# Side-chain changes in a nanobody against YbeY

The nanobody studied here covers a mixed surface on the endoribonuclease YbeY from Proteocatella: a stretch of strands bearing acidic, small polar and hydrophobic side chains, flanked by a helix and loops. All structures and binding effects described come from prediction, not laboratory measurement.

Target sequence: MIELNYDLGEYAEDISDEIIEKIRHIISEALEIHGLSGSYEVSLSFVDDEEIREINCQYRKKDTKTDVLSFPMFTREEIDTMTNSQAQALSAAPELLGDIIISVPTAKTQAIDYNHSFTREVCFLACHSILHLLGYDHENSEETAVMQDMERQILGKAGITREHDHEGN

Starting nanobody: QVQLAESGGGLVQPGGSLRLSCSASGGSFPFAYLGWYRQAPGKQRELVASIQDIVRGRTNYADSVKGRFTISRDNVEKRVYLEMNNLKPEDTAVYYCNARTADGKYWGQGTQVTVSS

Predicted starting complex, target first:
Amino acid sequence: MIELNYDLGEYAEDISDEIIEKIRHIISEALEIHGLSGSYEVSLSFVDDEEIREINCQYRKKDTKTDVLSFPMFTREEIDTMTNSQAQALSAAPELLGDIIISVPTAKTQAIDYNHSFTREVCFLACHSILHLLGYDHENSEETAVMQDMERQILGKAGITREHDHEGN
Amino acid sequence: QVQLAESGGGLVQPGGSLRLSCSASGGSFPFAYLGWYRQAPGKQRELVASIQDIVRGRTNYADSVKGRFTISRDNVEKRVYLEMNNLKPEDTAVYYCNARTADGKYWGQGTQVTVSS
């Protein structure tokens, strides 16, 4: 169902096997909720603030660091089509959904600022990112509310919730 | 808009080598996914090699070309390459460059590789 190809970079001591399995579970739940029953691949990278700033500048023309970047390979419309059809694939290889890139230093800072564990912060960023790979956006308050509700649903099903979640699982 | 152009194809004897090049114009390079595909007459298009993972550049190869072909990219020249060594008659095909971005999927025109014994 999901092939998670990840690169820990210099963060092998920060990103445990348990964290990776929680992220895999989050992605699987996101795919299931959206009716994506095929075989899929996600690339996941853990980087520092300077690396993510350079990528953000190069690809998004924004010269600033960020907590996470997502590079989807499909639009929302394409994702919806995938749920309704069987592709006549020339290969048995999984479909690449895209890249997720997480800044570990920013995730650590945000975990402290938001008063929850590093594990919960990384899982939240991964959940946020998979929704972007599935075509979600948050350019207005209505889109933001939809994404936040979906994030709570997915994290709840994966057993990862915020203490203060009033709409929670 | 991204445009891709392949070059470097041609006629070569078995055991020979070729280096395919794909130049990119438009869009942001490096792309998140770059691939080489091939299609022989009467056969379906197949993946030959790919490079993905924006940060580290993970490569993948078809089993039939592992150890003989090498994909690489050059961010300065905005090119992707396929170095093909120890070519066999069964490598004869039209080779296509592919790039994938959030804005679309782009293909080159193809370049013919013929390995004649």
């Amino acid at each position: 169902m999901i092939e998670l190809n990840y690169d820990l970079g210099e963060y092998a001591e920060d990103i445990s096997d348990e964290i990776i399995e929680k992220i895999r579970h989050i992605i699987s739940e996101a795919l299931e909720i959206h009716g994506l029953s095929g075989s899929y691949e996600v690339s996941l990278s853990f980087v520092d603030d300077e690396e993510i700033r350079e990528i953000n500048c190069q690809y998004r023309k924004k010269d600033t660091k960020t907590d996470v970047l997502s590079f989807p390979m499909f639009t929302r419309e394409e994702i919806d089509t995938m749920t309704n059809s069987q592709a006549q694939a020339l290969s048995a290889a999984p479909e690449l959904l895209g890249d997720i890139i997480i800044s570990v230093p920013t995730a650590k800072t945000q975990a402290i600022d938001y008063n929850h564990s590093f594990t919960r912060e990384v899982c939240f960023l991964a959940c946020h990112s998979i929704l972007h790979l599935l075509g979600y956006d948050h350019e207005n308050s209505e889109e933001t509310a939809v994404m936040q509700d979906m994030e709570r649903q997915i994290l709840g099903k994966a057993g990862i919730t915020r203490e203060h979640d009033h709409e929670g699982n | 808009q991204v445009q891709l152009a392949e070059s470097g194809g041609g006629l070569v004897q078995p055991g020979g080598s070729l280096r395919l090049s794909c130049s990119a114009s438009g869009g942001s390079f490096p792309f998140a996914y770059l691939g080489w595909y091939r299609q022989a007459p009467g056969k379906q298009r197949e993946l030959v090699a790919s490079i993905q993972d924006i940060v580290r550049g993970r490569t993948n190869y078809a089993d039939s070309v592992k150890g003989r072909f090498t994909i690489s990219r050059d961010n300065v020249e905005k090119r992707v390459y396929l170095e093909m060594n120890n070519l066999k008659p069964e490598d004869t095909a039209v080779y296509y460059c592919n790039a994938r971005t959030a804005d679309g999927k782009y293909w080159g025109q193809g370049t013919q590789v013929t390995v004649s014994s």

Numbering runs sequentially along each chain, without an antibody numbering scheme. Initially, the binder's CDR2 lies across the strands: I54 and V55 meet hydrophobic target residues including F71, V47 and I101, while R56 and R58 pair with acidic ones. Binder P30 in CDR1 rests on target Y59, and binder A102 in CDR3 on target P72.

Every change is made in the binder, and each mutant is compared with the current lead, at first the starting design.

## R56F and R100K

With R56F and R100K on the binder, predicted binding goes up. In CDR2, R56 forms salt bridges with target D7 and E51; the phenylalanine trades these for packing against N5, Y6 and D7. Position 100, in CDR3, only grazes the target as either arginine or lysine. The new aromatic packing may help, but the pair's contributions cannot be separated. Both changes are carried forward.

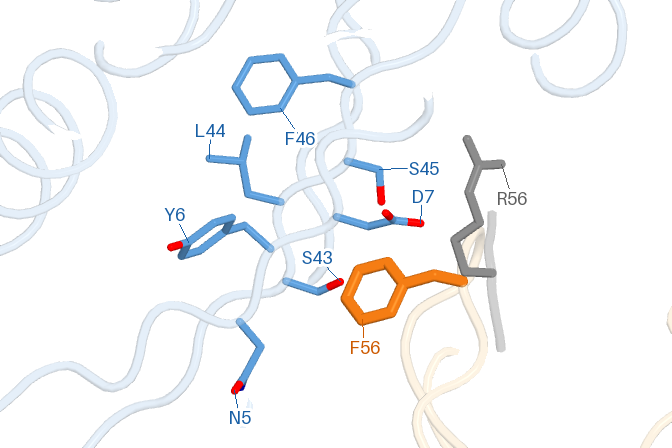
R56F near target N5, Y6 and D7, with the old side chain gray, the new one orange and target residues blue. Here and below, any dashes link polar atoms that lie close in one sampled model; the text counts only contacts that most of the models share.

## P30F and D53N

In the P30F and D53N mutant, predicted recognition of the target is far poorer than in the current lead. P30 lies against target Y59 and F71, and D53, in CDR2, hydrogen-bonds to target S43 while sitting near the like-charged D99. Asparagine would remove that repulsion, yet the model cannot place this mutant reliably, so its new contacts are unknown.

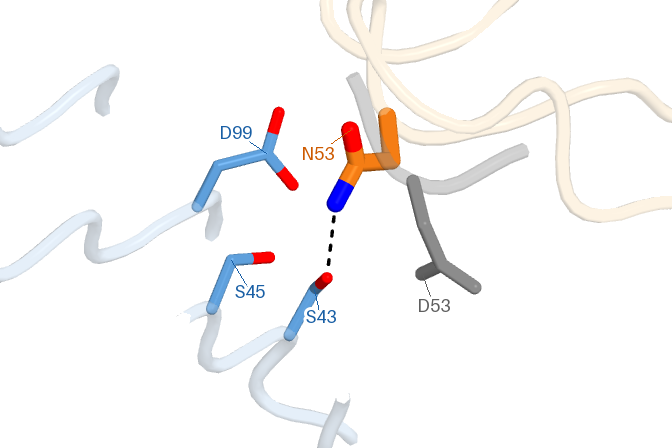
D53N beside target S43, S45 and D99.

## P30R

P30R leaves the modelled hold on the target much looser. No trustworthy pose emerges. Proline offers target Y59 and F71 a compact ring and restricts the backbone of CDR1; a long, flexible, charged arginine plausibly gives up both advantages.

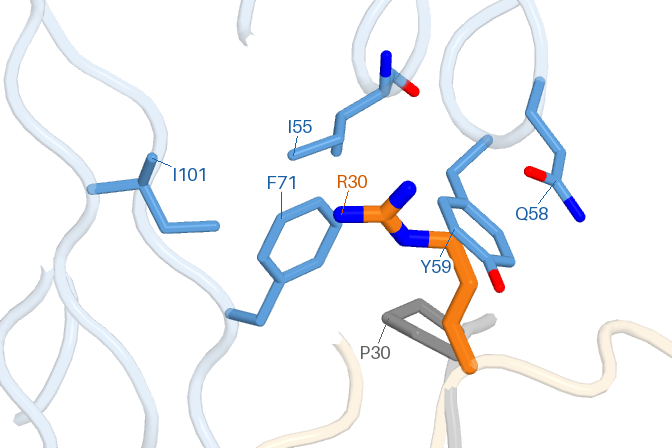
P30R laid onto the earlier design's pose, near target I55, Y59 and F71.

## Q52F and A102V

Once Q52F and A102V are made, the binder is expected to grip far more loosely than the current lead. Q52, in CDR2, hydrogen-bonds to target E41, which phenylalanine cannot do, and A102 brushes target P72 and M73, where valine would need more room. With no dependable pose, neither change can be singled out.

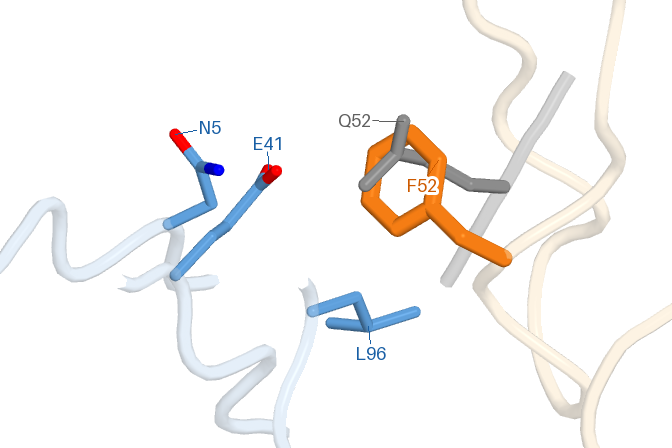
Q52F near target N5, E41 and L96.

## P30R and Q52F

As a result of P30R and Q52F, much predicted affinity is lost. The pair replaces the proline on target Y59 and F71 and the hydrogen-bond partner of target E41, and the pose is again uncertain. P30R does this much harm alone, so we learn little about phenylalanine at 52.

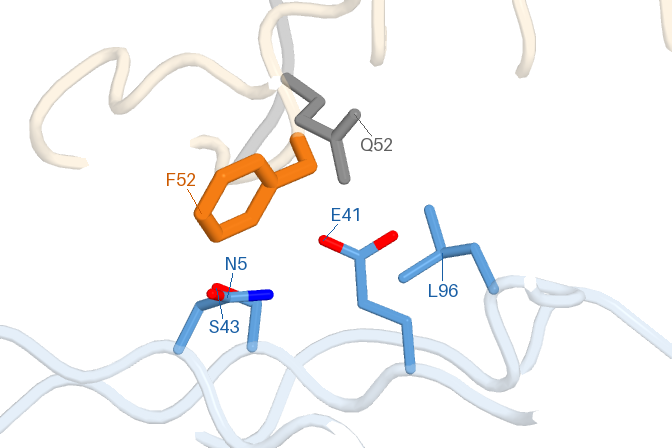
Q52F alongside target E41, S43 and L96.

## P30T and F56D

For modelled binding, P30T with F56D is strongly detrimental. Threonine replaces the proline ring, while aspartate replaces the aromatic contact with target N5, Y6 and D7. A negative charge beside D7 would be expected to repel, although there is no reliable pose in which to check.

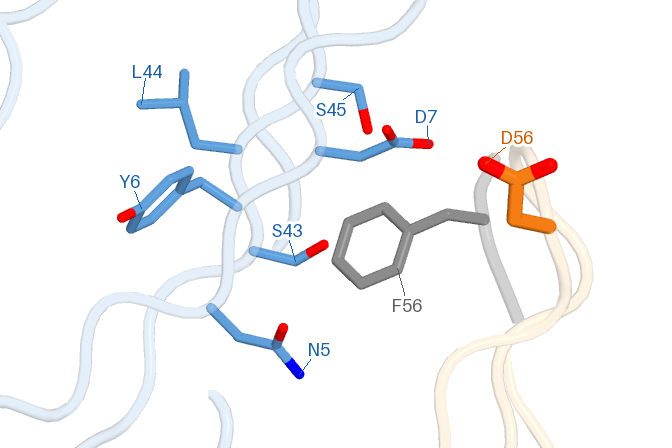
F56D near target N5, Y6 and D7.

## I54A and F56I

With I54A and F56I, predicted binding drops sharply and the binder's placement is unresolved. I54 presses against target F71 and D99, with a backbone hydrogen bond to the latter. Alanine could keep that bond but offers much less surface, and isoleucine lacks the flat face that F56 presents to target N5 through D7. Lost packing at either site could be responsible.

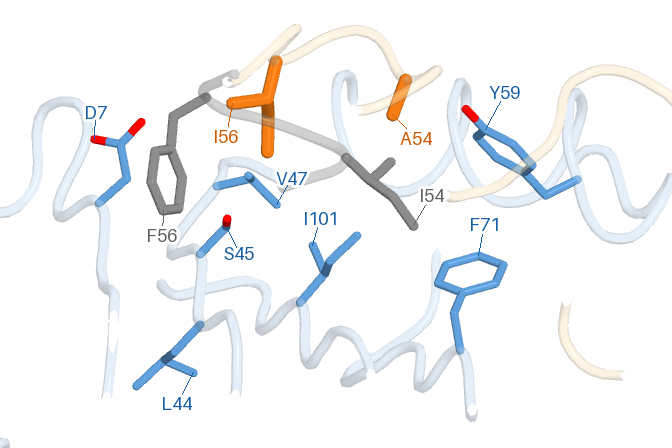
I54A and F56I among target D7, V47, F71 and I101.

## D53G and F56R

In the D53G and F56R mutant, predicted recognition improves over the current lead. Glycine gives up the hydrogen bond to target S43 but removes the negative charge near D99, and the restored R56 regains its salt bridge with target D7. Elsewhere, binder S28 meets target Y59, Y33 meets M73, and Q52 trades its bond to E41 for contact with L96. Both changes plausibly suit this acidic surface, and both join R100K in the current lead.

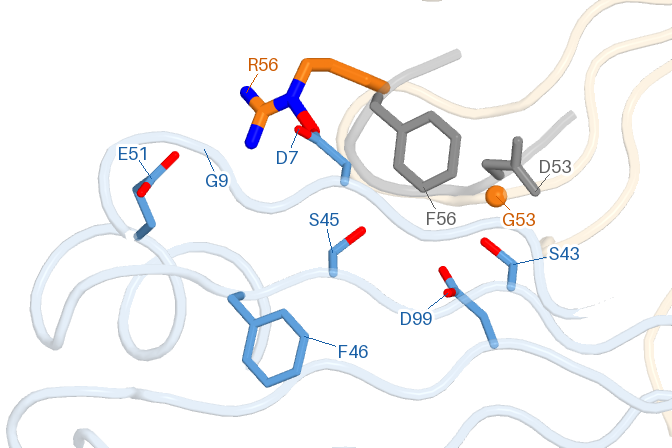
D53G and F56R near target D7, S43, E51 and D99.

## S28T and G53E

S28T and G53E leave the predicted hold far looser. In CDR1, T28 loses serine's contact with target Y59, and E53 only skims Y59 instead of lying near S43 and D99. The binder shifts, breaking the backbone bond from its I54 to target D99, and new salt bridges elsewhere do not compensate. A bulky acid near D99 may be what displaces it.

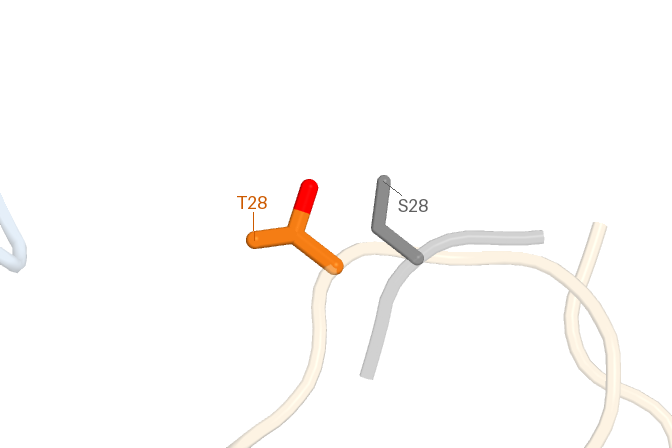
S28T, with the old binder laid onto the new pose and no target residue close enough to draw.

## F29Q and P30F

Once F29Q and P30F are made in CDR1, the modelled grip is much weaker. Q29 loses the contact that phenylalanine makes with target Y59, and binder S28 also lets go of it. F30 still touches target Y59 and F71, as proline does, so keeping those neighbors is not enough; the loop's shape may matter too.

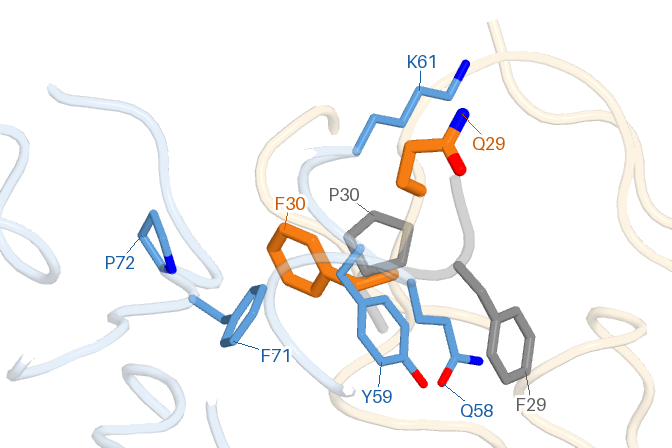
F29Q and P30F near target Q58, Y59 and F71.

## Q52F

As a result of Q52F alone, predicted affinity is gained, and the change is carried forward. Glutamine in the current lead touches only target L96, whereas the ring spreads across E41, S43, M73, L96 and G98, probably filling a partly hydrophobic hollow. Binder Y33 also gains contact with L96, and P30 moves from target F71 to I55.

The earlier mutants containing Q52F each had another change, and were built on a design with D53, F56 and a hydrogen bond from Q52. Either the accompanying change or that background could explain the contrast.

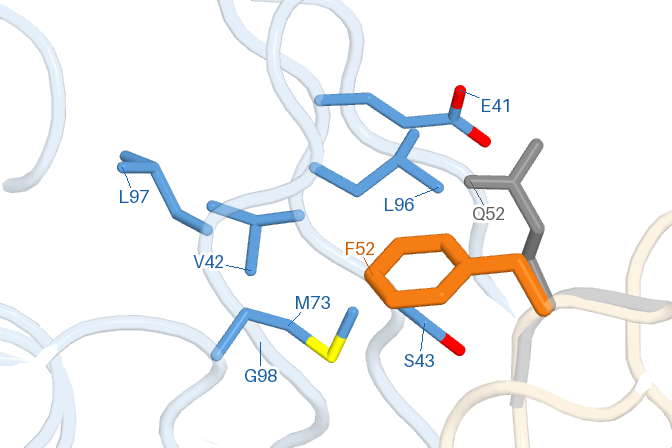
Q52F among target E41, S43, M73, L96 and G98.

## F52R and A102V

For predicted binding, F52R with A102V is highly detrimental. R52 forms a salt bridge with target E41 but loses the ring's broad packing. V102 merely brushes target P72 and M73, whereas alanine nestles against P72, M73 and F74 and makes a backbone-to-backbone hydrogen bond with P72. The pose shifts, and the added charge pair apparently cannot repay these losses.

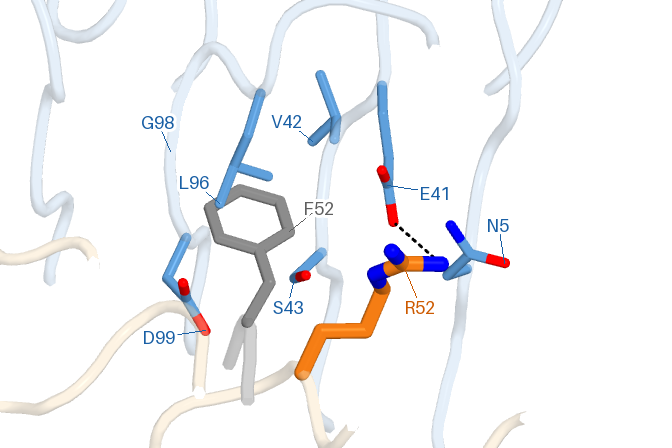
F52R near target E41, S43, L96 and D99.

## I54V and G57D

With I54V and G57D in CDR2, computed binding falls steeply. V54 keeps isoleucine's contacts with target F71 and I101 and its backbone bond to D99, and adds I55 and Y59. Position 57 has no lasting target contact before or after. The pose shifts, but the contacts do not explain so large a loss; glycine may allow a loop conformation that aspartate disfavors.

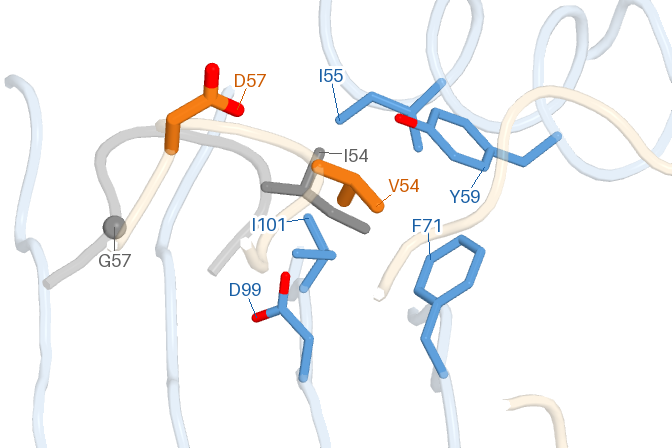
I54V and G57D, with target I55, Y59, F71, D99 and I101.

## S28D and F52V

In the S28D and F52V mutant, modelled recognition is poorer than in the current lead. D28 rests on target Y59 just as serine does, but V52 retains only L96 from the patch that phenylalanine covers. New hydrogen bonds from the CDR1 backbone to target Q58 and Y59 do not rescue it. The smaller side chain at 52 is the likelier cause.

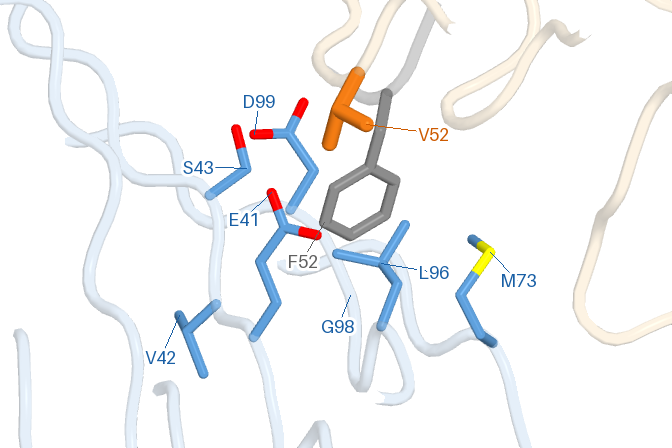
F52V near target E41, S43, M73 and L96.

## G53S

G53S leaves the predicted hold looser. Serine hydrogen-bonds to target S43 and D99, which glycine scarcely touches, so the contacts alone would suggest a gain. Polar groups must shed water to form such bonds, however, and glycine may let CDR2 settle more comfortably against the strands.

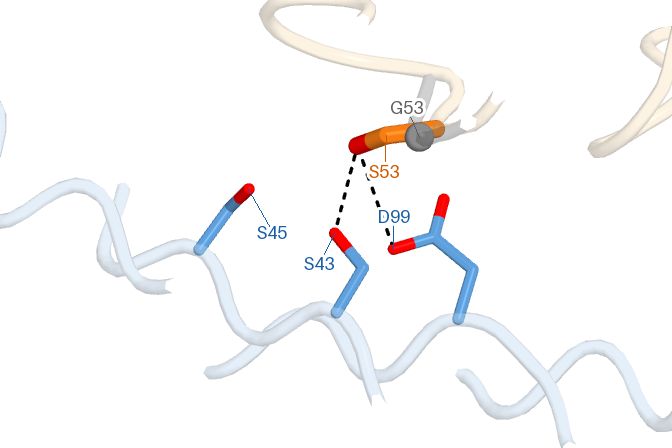
G53S beside target S43, S45 and D99.

## F29L and G53T

Once F29L and G53T are made, the binder is expected to grip far more loosely. L29 loses phenylalanine's light contact with target Q58 and Y59, and T53 only grazes S43, S45 and D99. The pose shifts, and binder F52 comes away from target M73. This fits a preference for glycine at 53, though F29L may contribute.

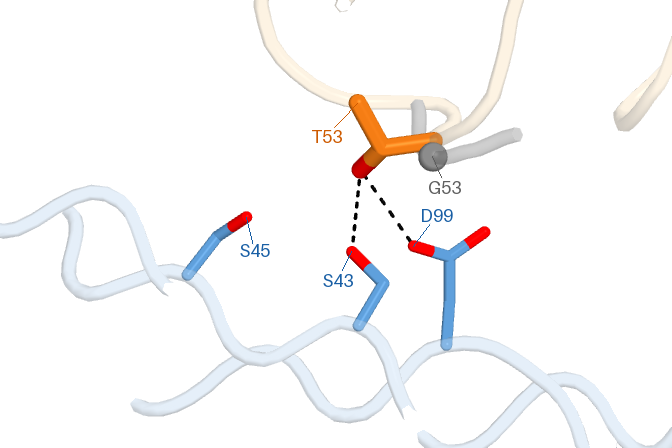
G53T near target S43, S45 and D99.

## S28E and P30N

As a result of S28E and P30N, predicted affinity is lost. E28 leaves target Y59 for K61, without forming a salt bridge, and N30 touches Y59 and F71 in place of proline's I55. Losing proline's backbone constraint may again play a part, though the two changes cannot be disentangled.

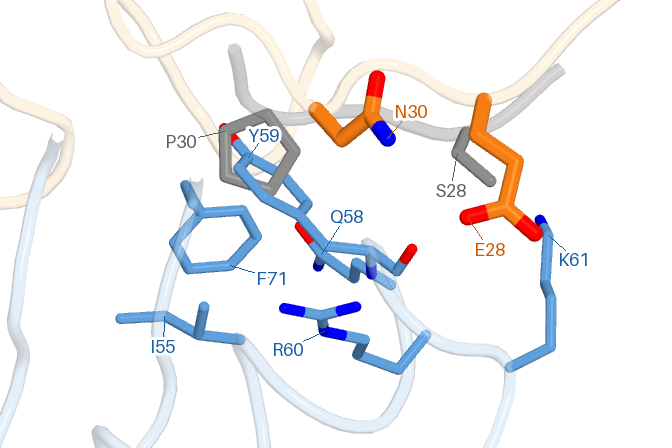
S28E and P30N near target I55, Y59, K61 and F71.

## What this target wants from a binder

The best design carries Q52F, D53G and R100K, and is predicted to bind far better than the start, with a confidently modelled interface.

Final nanobody: QVQLAESGGGLVQPGGSLRLSCSASGGSFPFAYLGWYRQAPGKQRELVASIFGIVRGRTNYADSVKGRFTISRDNVEKRVYLEMNNLKPEDTAVYYCNAKTADGKYWGQGTQVTVSS

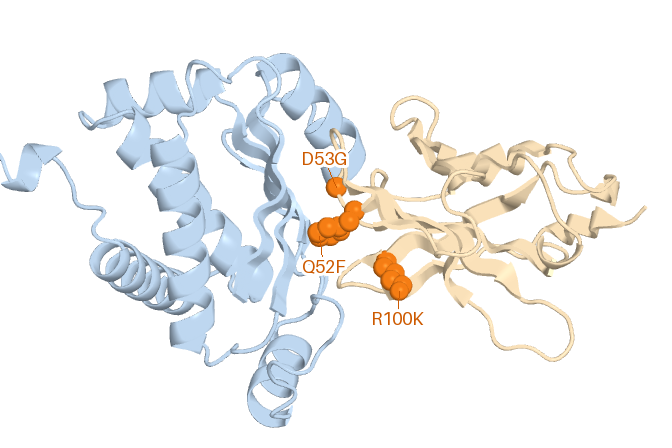
The final complex, with the target pale blue, the binder pale orange and side chains that differ from the start as orange spheres.

The predictions favor an interface centered on the binder's CDR2. They favor an aromatic ring at 52, covering the patch around target M73 and L96, next to glycine at 53; both preferences are supported by single changes. Hydrophobic I54 and V55 cover target F71, V47 and I101, and the backbone of I54 bonds to D99. R56 and R58 answer the charges of target D7 and E41, although phenylalanine at 56 also features in an improved design. The roles of V55 and R58 rest on contacts alone, and R100K has no demonstrated benefit of its own.

Around this core, the predictions favor keeping binder P30 by the target helix, S28 on target Y59, Y33 on M73 and L96, and the small A102 against P72. They disfavor replacing the proline or adding a side chain at 53. Less certainly, since the evidence comes from paired changes, they disfavor acids at 56 or 57, a smaller residue at 54, valine at 102, and trading the ring at 52 for a small or charged side chain. On this surface, close fit appears to count for more than an extra hydrogen bond or salt bridge.